Designing a nanobody against glutamate–cysteine ligase

The target is glutamate–cysteine ligase from Eubacteriales, possibly a single domain of it.

Target sequence: MIEYENYGKLESLAELENAIEMGLDIEFLLYDTRYNISWRDNKPFICECPEGVAKFFDTSELLLQRYEVGDNPLKSLWGDMKILSM

Starting nanobody, numbered sequentially rather than by an antibody scheme: QVQLVESGGALVQPGGSLRLSCAASGFTVINYYMRWYRQAPGKEREWVAGMAKGNGRTSYEDSVKGRFTISRDDARNTVYLQMNSLKPEDTAVYYCNVLYAGLYWGQGTQVTVSS

The two are predicted to dock like this:
């Protein structure tokens, strides 16, 4: 189990967009909830771990625009993501 | 112990080229997402380039696309940043980075582009 003080940080939205497009398997914390972004059947998805159902999008851009945490799209929250693995 | 050592920074004229090296020990670079960052005086650190584990797909910040290339030499466990068509705004300390049981950074290498 990775401790919260030993997590990575993204430096821009562009880094996040490119990480998803590269096909990275991204695990992160956002406001103490764990998420996974990855790909299945050539579509990007995001889920809350471990019990969440994967939500699929046609593109990584749509995932970032349409997936909301609270009332905010994920694309506006990139700076708060604590990267556990990617 | 995980260690990253950047080298290759120098003073160059605009339009010049440099290749930076990031020698890694304590882990195998092919198994991890490797990144280059830079920080200019008085500015926040910014992401420059990344290379995916395994297949080595690459990505770049818009301002360096077409000019910079990230690569790796698996036999030497080393990541490179080839920088072409350098501009004064590329002046910064350049860092490589890996997330491995914690966030690890090298000490950085200074690149100065000045006419």

All structures here, and all verdicts on whether binding rises, falls or holds, come from computation rather than measurement.

Problem: In the nanobody's CDR1, Y33 packs against target M22, L24 and M86, and R35 forms a salt bridge with target E15. What does Y33Q+R35H do?

Solution: The mutant ranks worse than the baseline, for now the starting nanobody, and cannot be placed reliably on the target. Glutamine offers less hydrophobic surface, while histidine is short and mostly neutral, so either could be responsible.

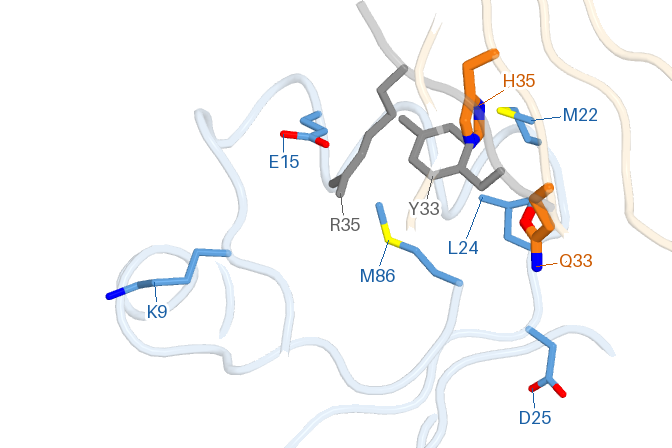
Y33Q+R35H near target E15, M22, L24 and M86, with old side chains in gray, new ones in orange and target residues in blue. Only one of the repeated predictions is pictured each time, with dashes for its possible hydrogen bonds; the text goes by what most predictions agree on, which may be fewer bonds.

Problem: Y33 rests on the target's methionines and leucine, while T58 in CDR2 only grazes target M22. How does Y33I+T58S fare?

Solution: Computed binding goes down, and the binding mode becomes uncertain. Isoleucine is hydrophobic but may lack the ring's reach, although T58S could also contribute.

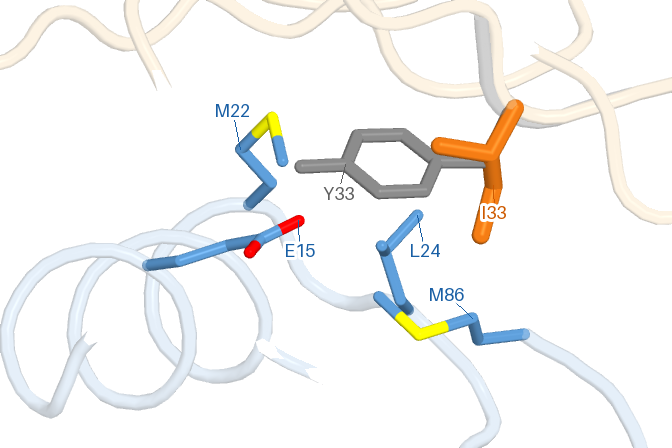
Y33I overlaid on the baseline pose, beside target M22, L24 and M86.

Problem: What about Y33V+A101Y, which shrinks the residue on that same target patch and enlarges a CDR3 alanine that brushes target N6?

Solution: The predicted effect is negative, with no dependable model of the complex. Valine may leave a gap, or the new tyrosine may crowd the CDR3 loop.

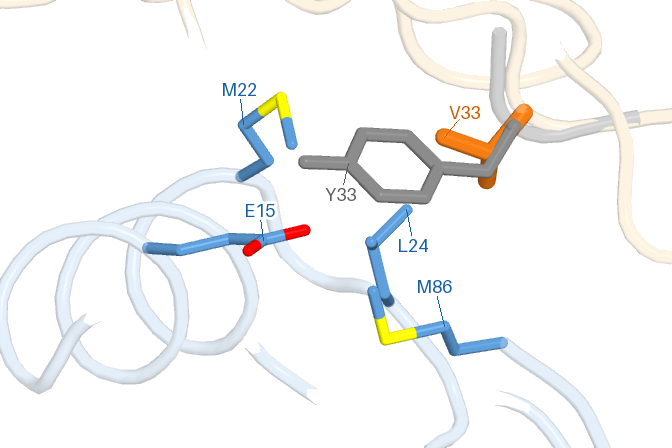
Y33V with target E15, M22, L24 and M86.

Problem: In CDR3, G102 lightly touches target N6, and L103 lies against target G8. What happens with G102Q+L103I?

Solution: This pair is predicted to weaken binding, and its contacts cannot be assigned. A long side chain at 102 and a branch next to the backbone at 103 could each hinder the loop's approach.

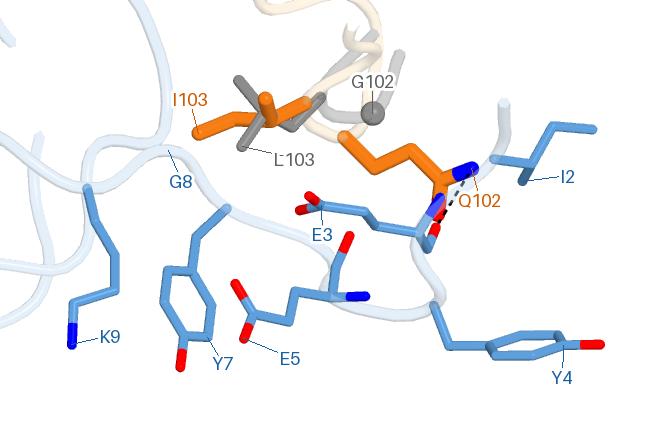
G102Q+L103I alongside target E5, Y7, G8 and K9.

Problem: A52 in CDR2 sits at the edge of target M22 and L24, and L99 in CDR3 packs against target I83 and S85. How does A52R+L99E compare?

Solution: It ranks worse and finds no convincing orientation. Both substitutions put a charge beside hydrophobic target residues, where shedding water would probably be costly.

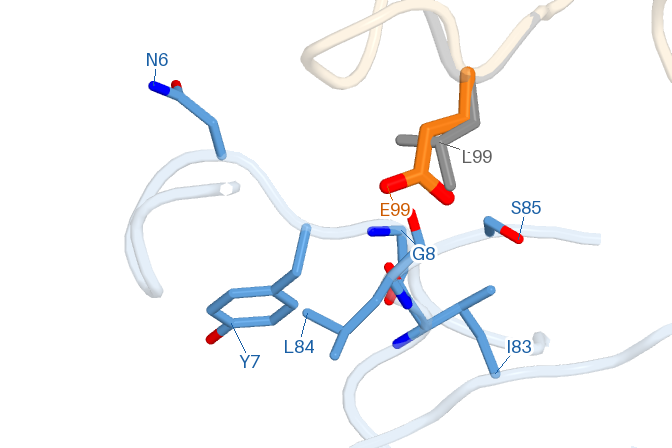
L99E overlaid on the baseline pose, near target I83 and S85.

Problem: Y33 covers target M22, L24 and M86, and S59 in CDR2 nestles against target N18 and M22. What is the effect of Y33F+S59T?

Solution: The pair is predicted to diminish binding, leaving the docking in doubt. Phenylalanine keeps the ring, so the missing hydroxyl may matter, or threonine's extra methyl group may not fit.

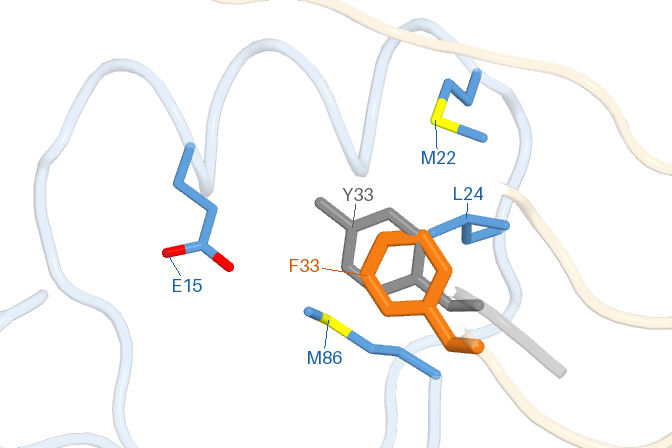
Y33F with target E15, M22, L24 and M86.

Problem: Those same two nanobody residues both touch target M22. What if each becomes arginine, in Y33R+S59R?

Solution: Computed binding falls, and no trustworthy arrangement emerges. The target has many acidic residues, but around M22 shape and hydrophobic contact probably count for more than added positive charge.

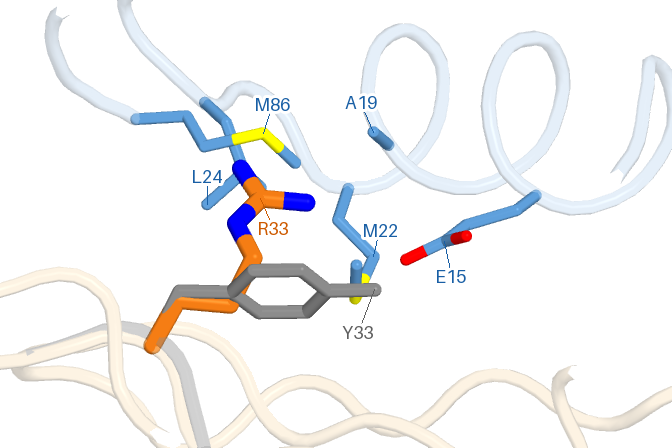
Y33R overlaid on the baseline pose, near target E15, M22, L24 and M86.

Problem: How does Y33M do alone, replacing the ring that meets target M22, L24 and M86 with a flexible hydrophobic chain?

Solution: The mutant ranks worse, again without a well-defined complex. This time the loss belongs to position 33. Hydrophobicity alone seems insufficient, which suggests that tyrosine's flat shape, its hydroxyl or both are needed.

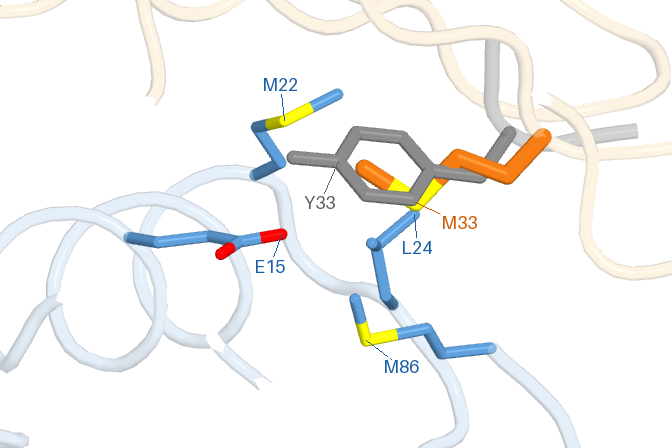
Y33M among target E15, M22, L24 and M86.

Problem: In CDR2, G50 skims target M22, while R57 packs against that methionine and hydrogen-bonds to its backbone. What does G50R+R57T do?

Solution: The predicted effect is negative, and the nanobody's placement is unclear. Arginine may be too large for the space at 50, and threonine is probably too short to reproduce the bond from 57.

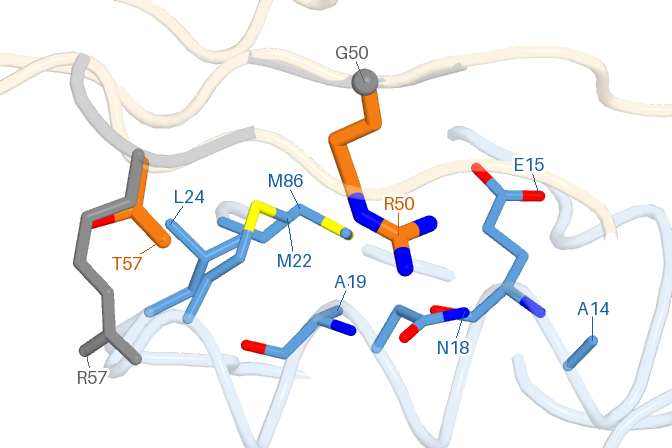
G50R+R57T overlaid on the baseline pose, near target E15, N18, M22 and L24.

Problem: R57 makes both polar and packing contacts with target M22. What happens with R57L alone?

Solution: Computed binding drops, and the model no longer settles on a pose. Leucine could pack against methionine, but its side chain cannot donate a hydrogen bond. Arginine's long reach to the target backbone therefore looks important.

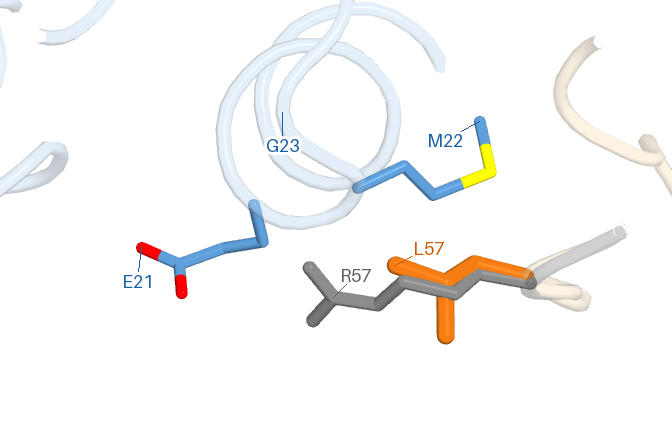
R57L overlaid on the baseline pose, beside target E21, M22 and G23.

Problem: Y100 in CDR3 has no consistent contact with the target. How does Y100F fare?

Solution: It is predicted to strengthen binding and becomes the baseline. F100 makes no lasting contact either, so the contacts do not explain the gain. Removing the hydroxyl might affect how the loop sits.

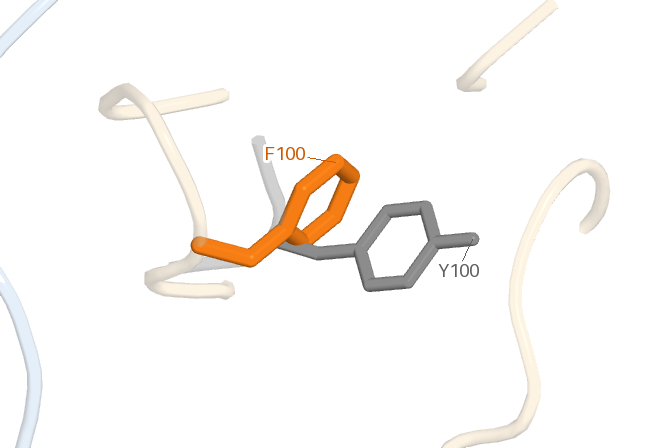
Y100F, with no target residue close enough to be drawn.

Problem: In CDR2, A52 grazes target M22 and L24, and T58 grazes target M22. What is the effect of A52Y+T58S?

Solution: Computed binding goes down sharply, with no credible docking. Like the earlier arginine, tyrosine may be too bulky at 52. However, T58S has now appeared in two losing mutants and cannot be cleared.

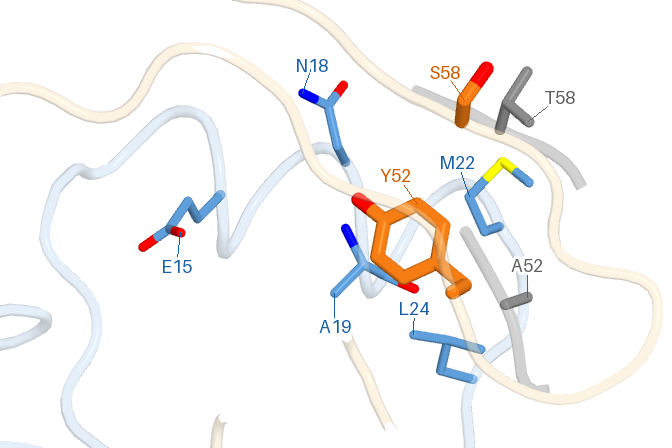
A52Y+T58S near target N18, M22 and L24.

Problem: In this baseline, R35 bonds to the backbone of target K9 as well as pairing with target E15, while Y104 in CDR3 makes no regular contact. What about R35T+Y104F?

Solution: The mutant ranks far worse, and its interface cannot be modelled with confidence. Short, neutral threonine can neither form the salt bridge nor easily span the gap, making it the likelier cause, though it is not tested alone.

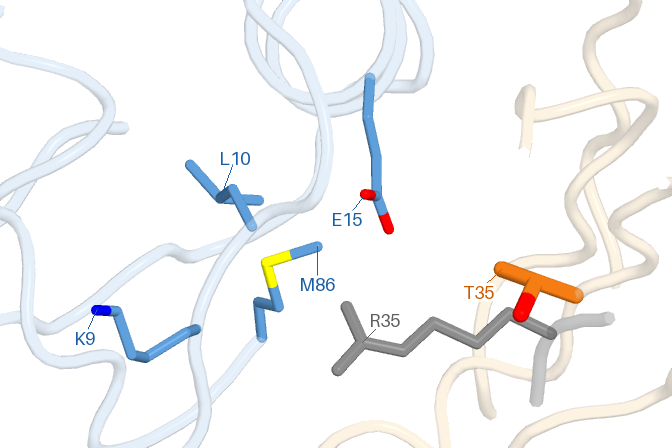
R35T with target K9, L10 and E15.

Problem: G102 makes glancing contact with target E5, N6 and Y7, and L103 packs against target G8. How does G102S+L103S compare?

Solution: The predicted effect is positive, and both serines join Y100F in the baseline. The pose shifts, and each serine hydrogen-bonds to target E5 through its own backbone. The S102 side chain also bonds to the backbone of target K9, and the S103 side chain to target E5. Nearby, F100 now packs against target Y4, Y7 and G8.

Small polar residues probably let CDR3 lie close to this target loop and satisfy its exposed polar groups, as the bulkier glutamine and isoleucine may not have done. The credit belongs to the pair.

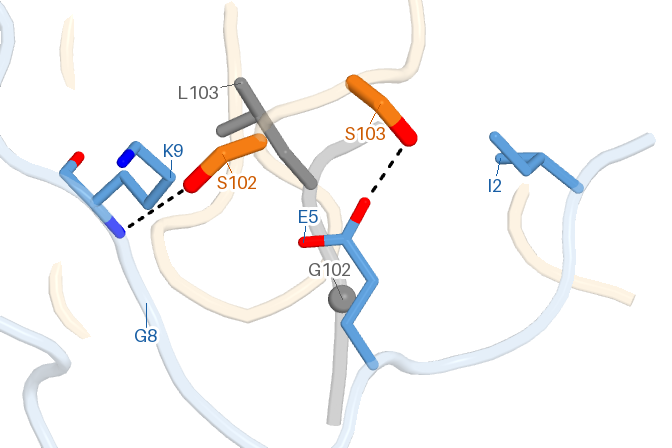
G102S+L103S near target E5, G8 and K9, with the earlier nanobody overlaid on the mutant's pose.

Problem: K53 in CDR2 brushes target S85 and M86, and S102 hydrogen-bonds to target E5 and K9. What does K53N+S102I do?

Solution: It is predicted to diminish binding greatly, and the pose becomes unreliable. Isoleucine removes the hydroxyl that reaches target K9 and adds bulk where the chains run close. The loss of lysine's charge may also play a part.

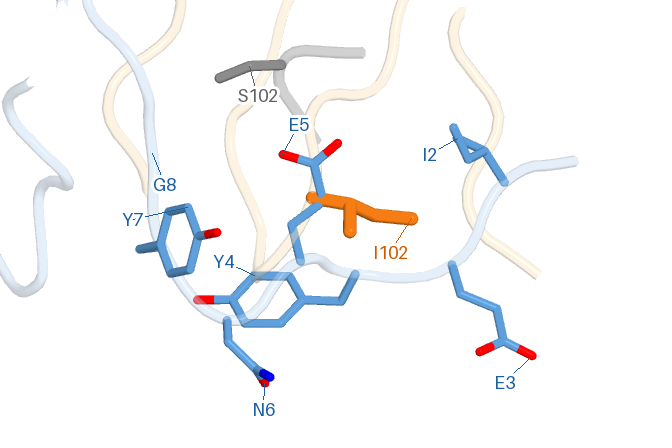
S102I overlaid on the baseline pose, beside target Y4, E5, Y7 and G8.

Problem: T58 lies on the fringe of target M22, while S102 links to target E5 and K9. What happens with T58L+S102W?

Solution: Computed binding falls steeply, leaving no clear bound arrangement. The glutamine, isoleucine and tryptophan results together suggest little room at 102, though each comes with a second substitution.

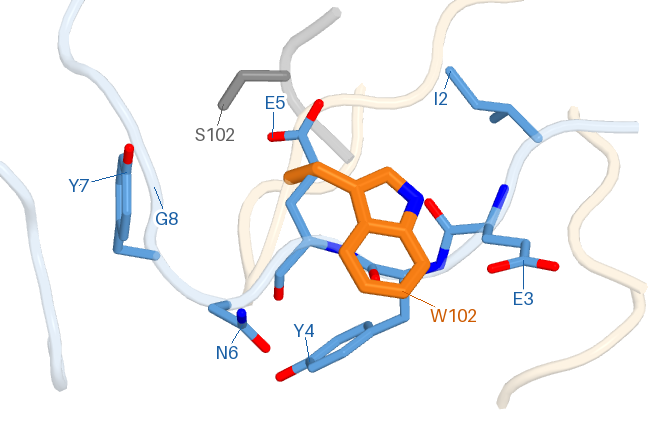
S102W overlaid on the baseline pose, beside target Y4, E5, Y7 and G8.

Problem: Neither G50 in CDR2 nor Y104 in CDR3 keeps a steady hold on the target in this baseline. How does G50S+Y104W fare?

Solution: The pair is predicted to boost binding substantially, and both substitutions are carried forward. W104 packs against target I2, and S50 lightly touches target E15 and M22. Elsewhere, Y33 gains packing and a hydrogen bond with target E15, and framework Y37 bonds to the backbone of target E11. F100 gives up its packing against target Y7, G8 and I83.

Tryptophan's larger ring plausibly reaches a hydrophobic residue that tyrosine misses, while serine may help seat the nanobody without arginine's bulk. Their separate contributions are unknown.

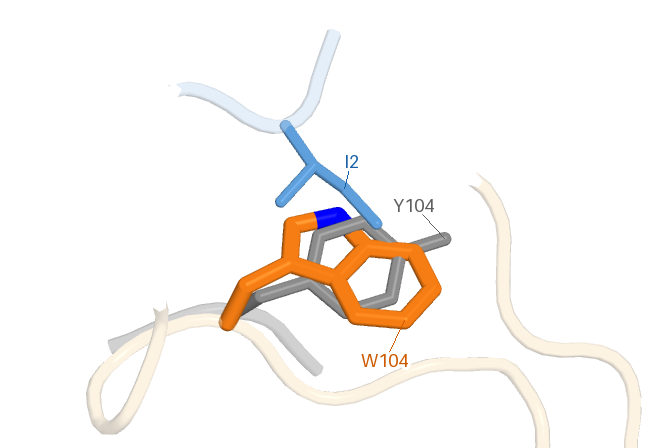
Y104W with target I2.

Problem: Y33 now hydrogen-bonds to target E15 and packs against target E15, L24 and M86, while A101 just touches target I2, E3 and E5. What is the effect of Y33L+A101L?

Solution: The mutant ranks much worse and cannot be positioned with any certainty. Leucine lacks both the ring and the hydroxyl at 33, in keeping with the earlier losses there. A larger residue at 101 could also crowd the target.

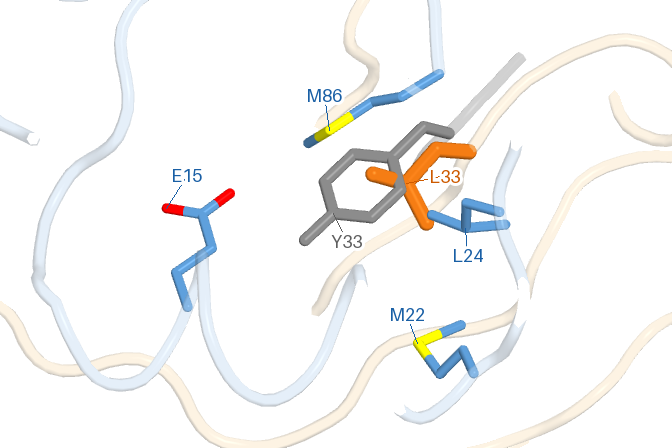
Y33L with target E15, M22, L24 and M86.

Problem: In CDR1, F27 grazes target Y4, and R35 engages target E15 and the backbone of target K9. What about F27L+R35F?

Solution: The predicted effect is strongly negative, with no reliable complex to inspect. Phenylalanine can form neither the salt bridge nor the hydrogen bond, which probably accounts for much of the loss. F27L might also disturb the shape of CDR1.

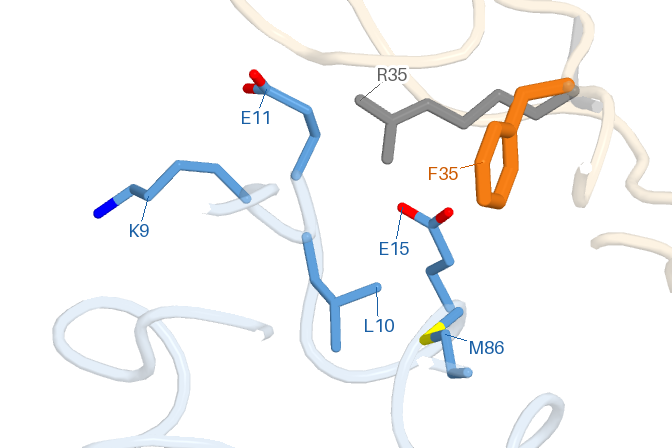
R35F overlaid on the baseline pose, near target K9, E11 and E15.

The best design is G50S+Y100F+G102S+L103S+Y104W. It ranks far better than the starting nanobody, and its interface is predicted with confidence.

Final sequence: QVQLVESGGALVQPGGSLRLSCAASGFTVINYYMRWYRQAPGKEREWVASMAKGNGRTSYEDSVKGRFTISRDDARNTVYLQMNSLKPEDTAVYYCNVLFASSWWGQGTQVTVSS

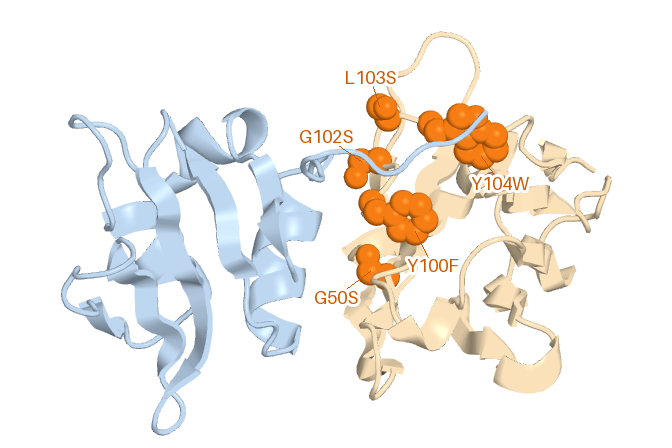
The whole final complex, with the target in pale blue, the nanobody in pale orange and side chains that differ from the start as orange spheres.

Against this target, the predictions favor surrounding its helical E15 with polar partners: a salt bridge from nanobody R35 and hydrogen bonds from Y33 and Y37. Tyrosine suits position 33, probably because it combines that bond with packing against target L24 and M86. Framework W47 covers target A14, E15 and N18, small S59 fits against target N18 and M22, and R57 supplies a long hydrogen-bond donor for the target's M22 backbone.

In CDR3, the models favor small polar side chains at 102 and 103, bonding to target E5 and K9, with hydrophobic residues on either side. L99 meets target G8, I83 and M86, while F100 packs against target Y4 and forms a backbone-to-backbone bond with target E5. W104 joins framework V2 on target I2, and framework W105 rests on target E11.

The predictions argue against replacing Y33 or R57, each of which loses ground even when changed alone. Evidence from paired substitutions also discourages removing the charge at 35, adding one at 99, or placing bulky residues at 50, 52, 101 or 102.